# A minibinder against carbon monoxide dehydrogenase

The target is carbon monoxide dehydrogenase from Alphaproteobacteria.

Target sequence: MEMQDRQIIAAPRLTVFEAILTPEMLKACIPGAEEVTGSPDEGFEAVVVQKVGPVKAKFKGAVTMEDVVPGSSLRLIGEGKGGAAGFAKGTAVITLADHPDGCELVYTVEAKIGGKIAQLGSRIIDGFAKKMADQFFERFKGELEGVAQS

Starting binder: SGALGFLAFLFYLMKIAQLAIEVIKYLVKRKRKKGKKIKVEDVDDEDFKEVVIKLMQLHLEDEDGKNEDKSFKEISKVVDKILDKKEEEKNQ

The two are predicted to dock like this:
Amino acid sequence: MEMQDRQIIAAPRLTVFEAILTPEMLKACIPGAEEVTGSPDEGFEAVVVQKVGPVKAKFKGAVTMEDVVPGSSLRLIGEGKGGAAGFAKGTAVITLADHPDGCELVYTVEAKIGGKIAQLGSRIIDGFAKKMADQFFERFKGELEGVAQS
Amino acid sequence: SGALGFLAFLFYLMKIAQLAIEVIKYLVKRKRKKGKKIKVEDVDDEDFKEVVIKLMQLHLEDEDGKNEDKSFKEISKVVDKILDKKEEEKNQ
């Protein structure tokens, strides 16, 4: 699975870059995250809990960072294993550039999904991925632009 | 952060899939307590897909988690229908 997009954020490039590296932003970006530990140098681990009625599921994921060019670009590597649900592993390359309206963010993501979750098929996964990424990005952008204005 | 959003989406997808499995397990256990012979393994890939899709829809509709009981009623209807159908197939 592959996805790419381009976004303009009304915030300075360095502010955007630093926000990507904060565990507080990562926690805000993962719904249900109860605990995010680690650092950009060591990588991050997240414990995520989801409930519906009497049913609870717990999930552990990891994010590591590679090829960091301060203020400019980085590679994110995310991995999660859900036992019987299967696995997901994603690699994101993020590039930032200055823009008259703030910062231009370009990303390319490649993901490998296996196990039962792969049965959803690429059409359904890609459709939900785009929708969720758009919603998630709007939340991230709103948090970041609100901070920049204050 | 679009890329952080995408990686978070991968974790979200795994989270929802894991929840779907736990919901199926819970409802199978409940039916087995009532004497049904249905097993988790009787749920095929298309059934699993239907449960995951419904959970994603319910989650998007209830972003704040304020309607958790309604969401469980809705997912229970979907899963119970699947399990009842599989029970009928085993009785043929």

All structures and binding effects described here are computed, not measured.

## The first helix and the loop at target Gly53

Problem 1. Gln18, in the binder's first helix, rests against target Ala57. What does the swap Q18L do?

Solution. Predicted affinity increases, and this design becomes the baseline. Leu18 trades Ala57 for target Phe59, Gly82 and Ala85, a largely nonpolar patch that probably suits leucine better than a polar amide.

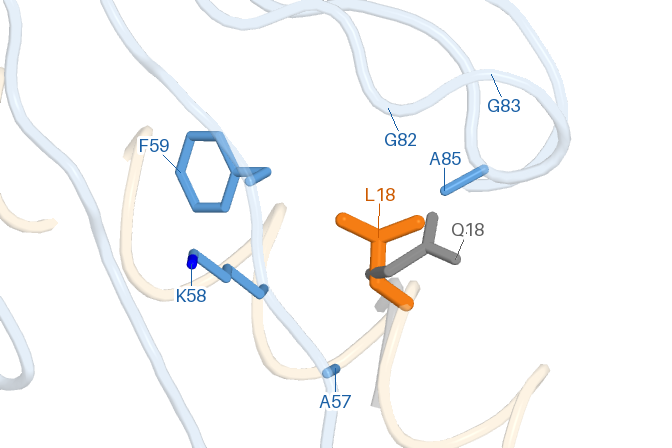
Q18L near target Ala57, Phe59, Gly82 and Ala85, with the old side chain gray, the new one orange and target residues blue. Throughout, dashed lines are the polar contacts of just the one model drawn; a bond that most other predictions lack is treated as absent in the text.

Problem 2. Binder Glu68, in the third helix, touches target Val52 and hydrogen-bonds to the backbone of target Gly53. How does E68T fare?

Solution. Predicted affinity is about the same, so the baseline stands. Thr68 loses Val52 but still bonds to Gly53, now also backbone to backbone, perhaps an even trade.

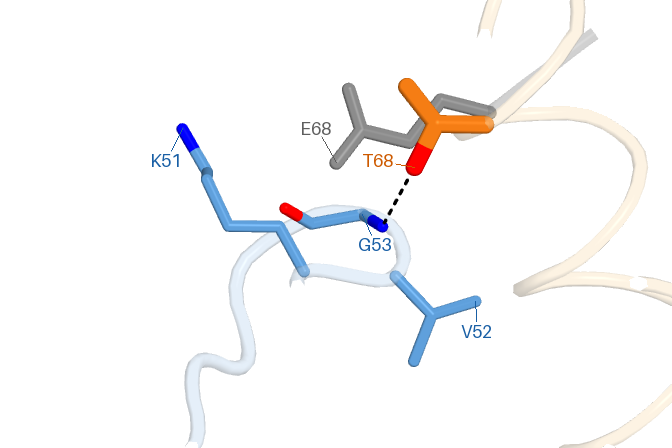
E68T beside target Lys51, Val52 and Gly53.

Problem 3. In the binder's first helix, Ile21 lies against target Ala84 and Ala85. What follows from I21Y?

Solution. The swap is expected to hurt and is dropped. Tyr21 retains only Ala84, suggesting that the large ring fits these small residues less well.

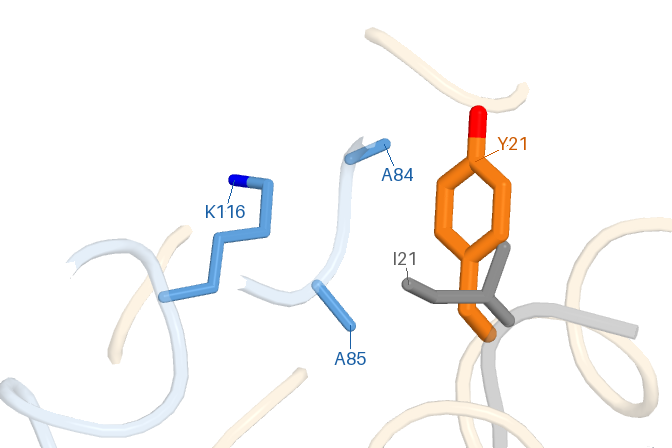
I21Y beside target Ala84, Ala85 and Lys116.

Problem 4. Binder Glu68 still meets target Val52 and Gly53. What if E68R reverses its charge?

Solution. Little change is predicted, and glutamate stays. Arg68 only grazes target Lys51, Val52 and Gly53, so the glutamate's contacts seem to contribute little.

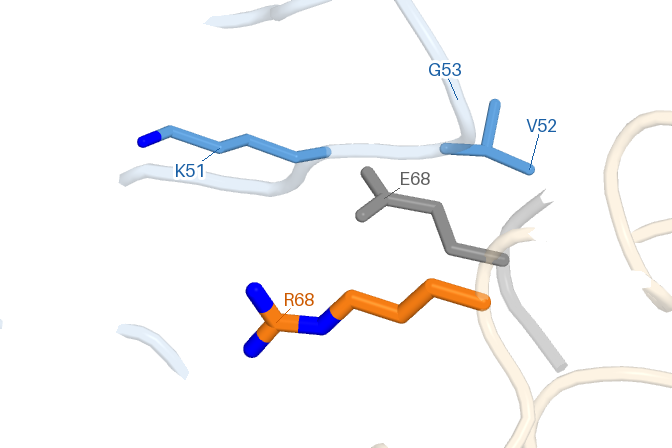
E68R beside target Lys51, Val52 and Gly53.

## Around target Gln50 and Val55

Problem 5. Tyr12, in the binder's first helix, leans on target Met132. What is the effect of Y12N?

Solution. It brings a predicted gain and joins the baseline. Asn12 keeps Met132 and hydrogen-bonds to the backbone of target Pro31, while binder Lys15 loses its own bond there. A compact polar group may suit this spot better than a bulky ring.

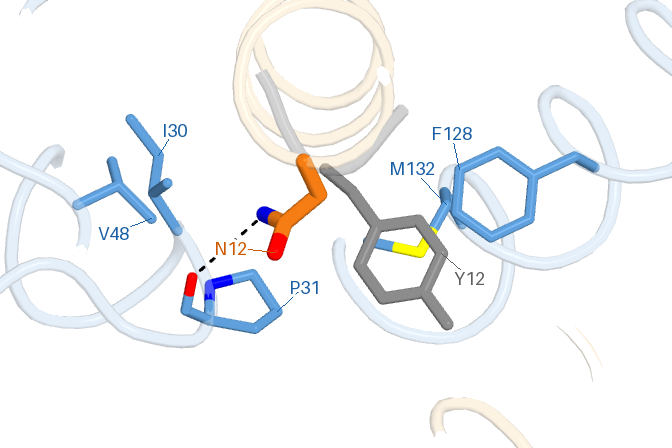
Y12N among target Pro31, Phe128 and Met132.

Problem 6. Farther along that helix, binder Val23 touches target Val55. How does V23A compare?

Solution. Predicted affinity decreases, so valine remains. Ala23 scarcely reaches Val55, and the shorter side chain probably gives up useful hydrophobic packing.

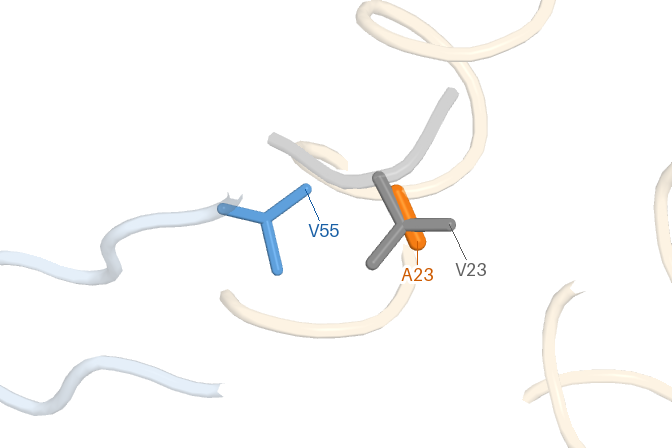
V23A opposite target Val55.

Problem 7. Binder Lys15 lies along target Val48 and Gln50, hydrogen-bonding to the latter. What happens with K15A?

Solution. This swap is expected to help and is carried forward. Ala15 still touches Gln50, which now bonds to binder Asn12, and binder Leu19 gains target Lys51 and Lys56. Removing a long, charged chain may let its neighbors settle against the target.

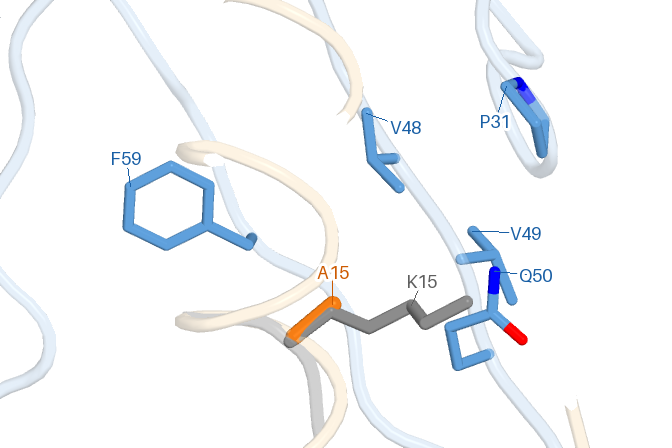
K15A near target Pro31, Val48 and Gln50.

Problem 8. Binder Leu19 contacts target Gln50, Lys51, Val52, Val55, Lys56 and Ala57. Leu60, in the binder's second helix, meets target Phe128 and Lys131. What do L19D and L60D do together?

Solution. The pair gives a predicted loss, and neither is kept. Asp19 holds only Gln50 and Ala57, while Asp60 forms a salt bridge with Lys131 but leaves Phe128. Lost hydrophobic contact is the likely cost, though neither swap can be blamed alone.

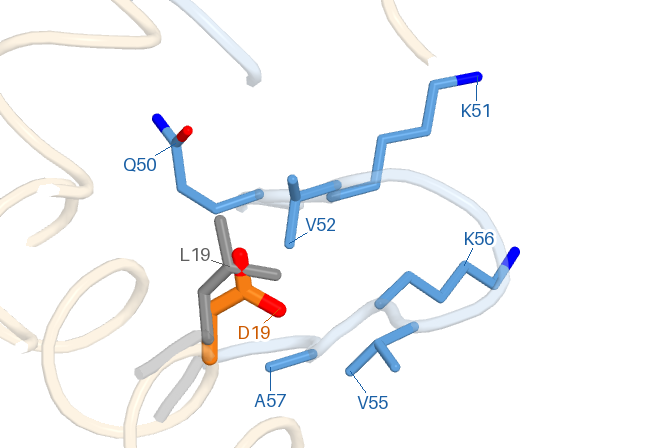
L19D among target Gln50, Val52, Val55 and Ala57.

Problem 9. Ser1, at the binder's tip, touches target Phe137, and binder Leu19 fills the site just described. What about S1T with L19I?

Solution. Predicted affinity falls, leaving the baseline as it is. Thr1 moves to target Ile9, Leu105 and Phe140. Ile19 loses target Lys51, and binder Ala15 and Ile75 lose target Gln50 and Val52, respectively. Isoleucine's branching near the backbone may disturb the packing, but the swaps' effects cannot be separated.

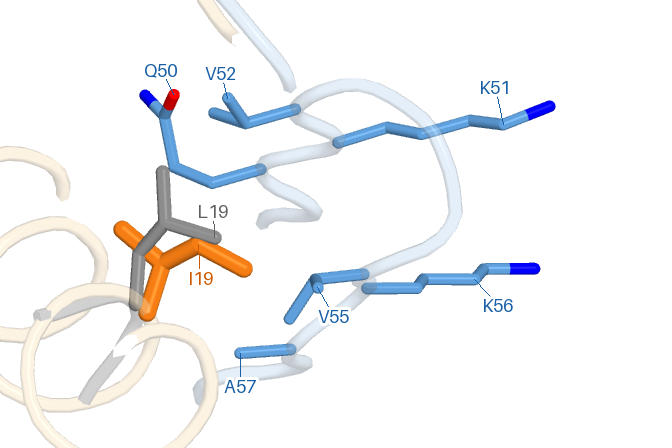
L19I among target Gln50, Lys51, Val52 and Val55.

## The charged contacts and the patch at target Leu26

Problem 10. Lys49, in the binder's second helix, touches target Leu120. Binder Glu63, in a loop, meets target Gln135 and forms a salt bridge with target Arg139. How do K49Y and E63R fare?

Solution. The prediction hardly moves, and neither is adopted. Tyr49 adds target Lys116 and a hydrogen bond to target Gln119, while Arg63 pairs with target Glu138 instead of Arg139. Both sites may be tolerant, or the effects may cancel.

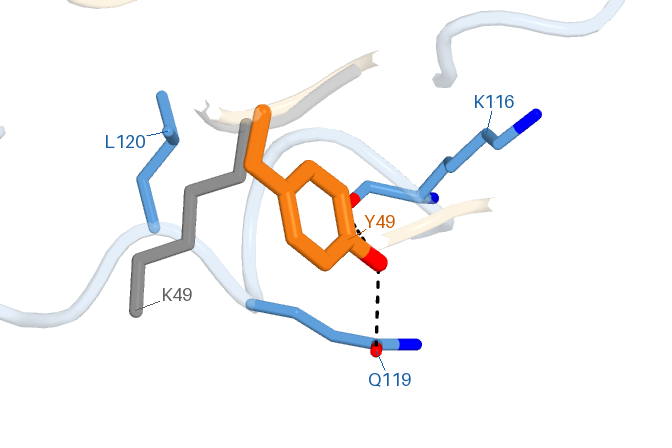
K49Y beside target Lys116, Gln119 and Leu120.

Problem 11. Early in the first helix, binder Leu4 nestles among target Ile20, Leu26, Leu76 and Phe136. What does L4K do?

Solution. It is expected to hurt, so leucine stays. Lys4 hydrogen-bonds to the backbones of target Ala19 and Ile20 and reaches target Phe140, but loses Leu76. Those bonds probably cannot repay the cost of placing a charge in oily surroundings.

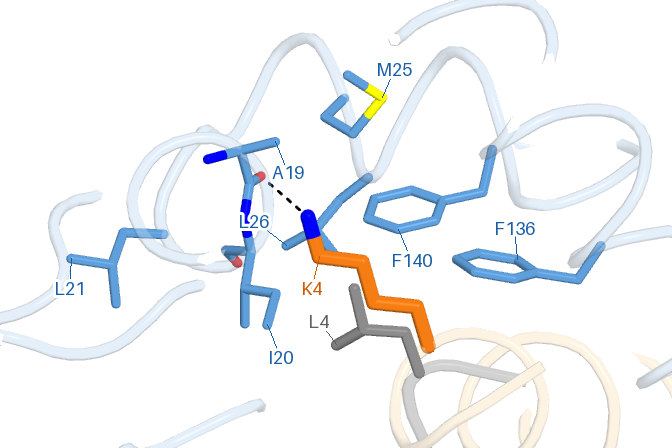
L4K among target Ala19, Ile20, Leu26 and Phe136.

Problem 12. With binder Leu4 in that same hydrophobic patch, how does L4F compare?

Solution. Predicted affinity holds about level, and the baseline is unchanged. Phe4 touches the same target residues as leucine, suggesting that nonpolar character matters more here than exact shape.

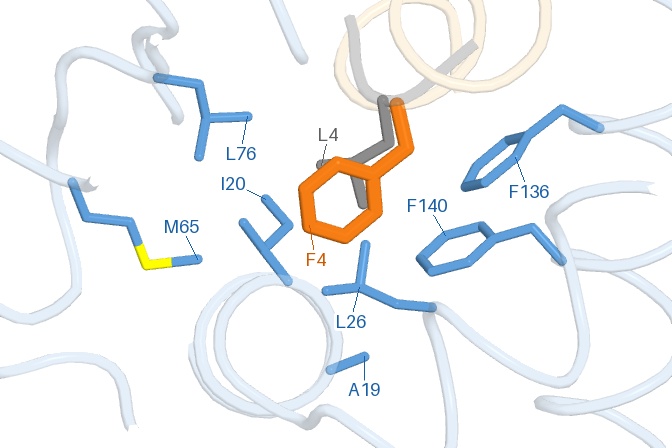
L4F among target Ile20, Leu26, Leu76 and Phe136.

Problem 13. Binder Glu63 meets target Gln135 and Arg139, and binder Glu68 now touches target Lys51, Val52 and Gly53. What comes of combining E63P and E68T?

Solution. The result is a predicted gain, and both enter the baseline. Pro63 makes only glancing contact, binder Asp64 takes over the Arg139 salt bridge, and Thr68 hydrogen-bonds to the Gly53 backbone. Proline may steady the binder's loop. E68T alone is neutral on an earlier baseline, but E63P is never tested alone, so the credit belongs to the pair.

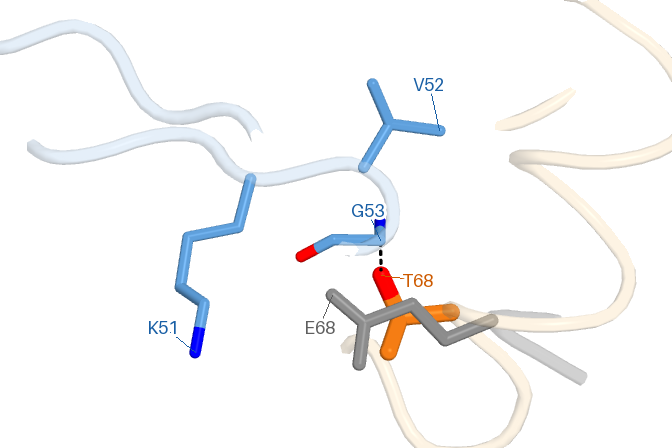
E68T near target Lys51, Val52 and Gly53.

## Along the first and second helices

Problem 14. Met14, in the binder's first helix, fits against target Phe59, Gly82, Gly86, Phe87, Ala88 and Ile117. What follows from M14Y?

Solution. Predicted affinity decreases, and methionine is retained. Tyr14 keeps most of these partners, adds target Ala85 and Ile113, and bonds to the backbones of target Phe87 and Gly114. These contacts do not explain the loss, though a rigid ring may fit less comfortably than flexible methionine.

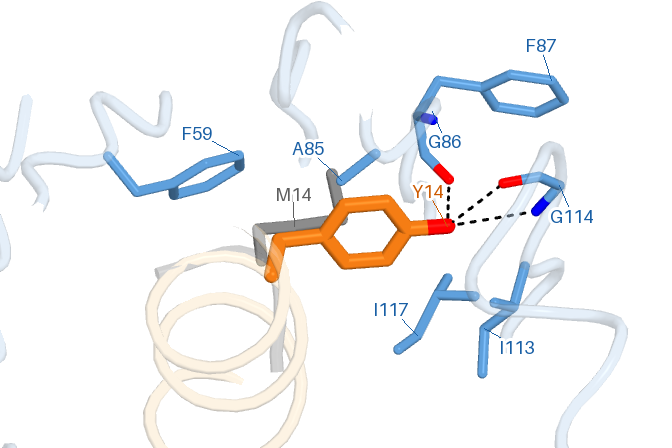
M14Y among target Phe59, Phe87, Gly114 and Ile117.

Problem 15. On the second helix, binder Ile53 touches target Leu120 and Ile124. What is the effect of I53V?

Solution. No clear change is predicted, so isoleucine stays. Val53 keeps Ile124 and loses Leu120, a contact that appears dispensable at this position.

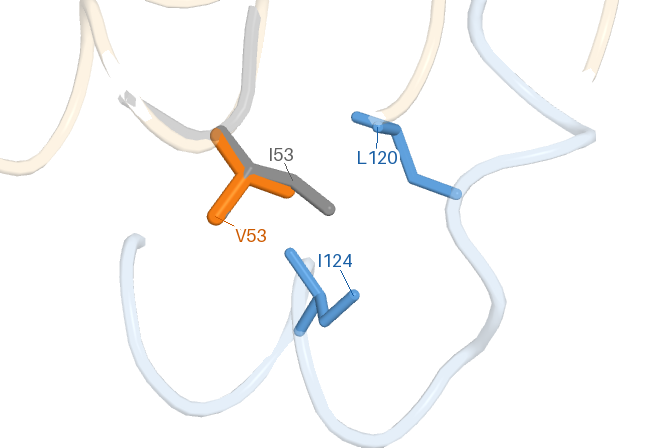
I53V beside target Leu120 and Ile124.

Problem 16. Binder Asn12 touches target Met132 and hydrogen-bonds to target Gln50 and the backbone of target Pro31. How does N12M fare?

Solution. The design shows a predicted loss and is set aside. Met12 touches all those residues and target Phe128, but makes neither hydrogen bond. Together with the tyrosine comparison, this suggests that a small bonding partner serves better here than bulk.

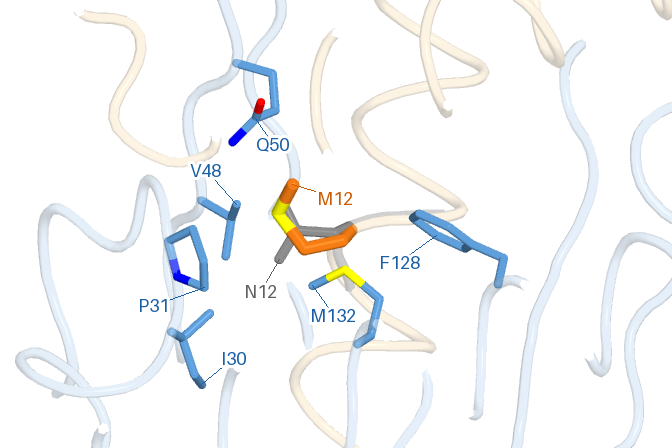
N12M among target Pro31, Gln50, Phe128 and Met132.

Problem 17. Leu10, in the binder's first helix, rests on target Gly78 and Lys89. What happens with L10Q?

Solution. The swap is predicted to be roughly neutral and is not kept. Gln10 retains both contacts and bonds to the backbones of target Gly78 and Ala88, perhaps just offsetting the cost of taking its amide out of water.

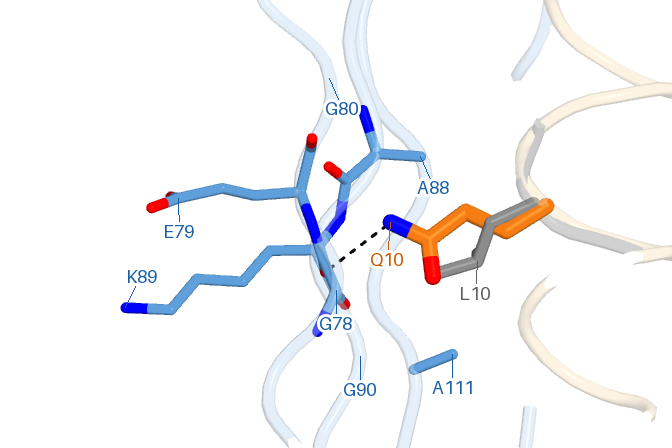
L10Q near target Gly78, Ala88 and Lys89.

Problem 18. His59, in the binder's second helix, hydrogen-bonds to target Gln50 and touches target Met132. What does H59I do?

Solution. Predicted affinity is essentially unchanged, and histidine remains. Ile59 rests against Gln50 without the bond and leaves Met132, so neither interaction seems essential.

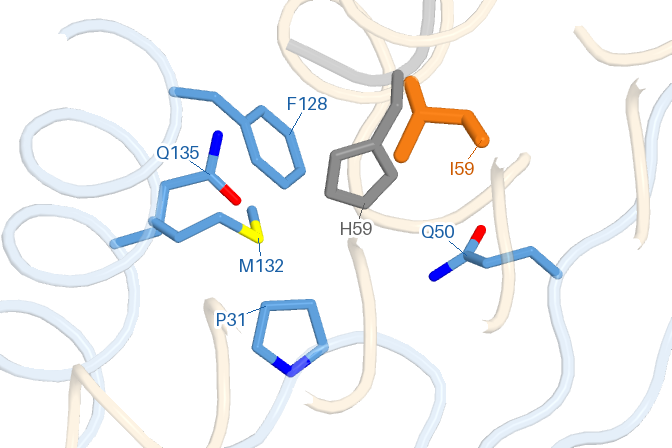
H59I near target Pro31, Gln50 and Met132.

## The whole interface

The best design carries Y12N, K15A, Q18L, E63P and E68T, with a large predicted gain over the start.

Final binder: SGALGFLAFLFNLMAIALLAIEVIKYLVKRKRKKGKKIKVEDVDDEDFKEVVIKLMQLHLEDPDGKNTDKSFKEISKVVDKILDKKEEEKNQ

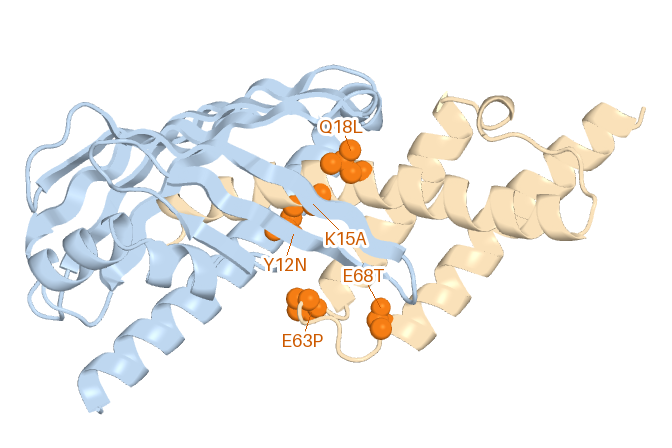
The final complex, with the target pale blue, the binder pale orange and side chains that differ from the start as orange spheres.

The predictions favor a mostly hydrophobic face on the binder's first helix: leucine or phenylalanine at position 4, methionine at 14, leucine at 18, isoleucine at 21 and valine at 23. Near target Pro31 and Gln50, they favor small binder residues, with hydrogen-bonding Asn12 beside Ala15. Binder Leu19, Leu60 and the combination of Pro63 with Thr68 are also favored, though only on the evidence of paired swaps. Binder positions 10, 53 and 59 tolerate the alternatives tried.

The binder changes they disfavor are a charged lysine at 4, bulky residues at 12, lysine at 15, tyrosine at 14 or 21, a shorter side chain at 23, and aspartates together at 19 and 60. Extra hydrogen bonds alone do not assure a predicted gain, apparently because the side chain making them must also suit its surroundings.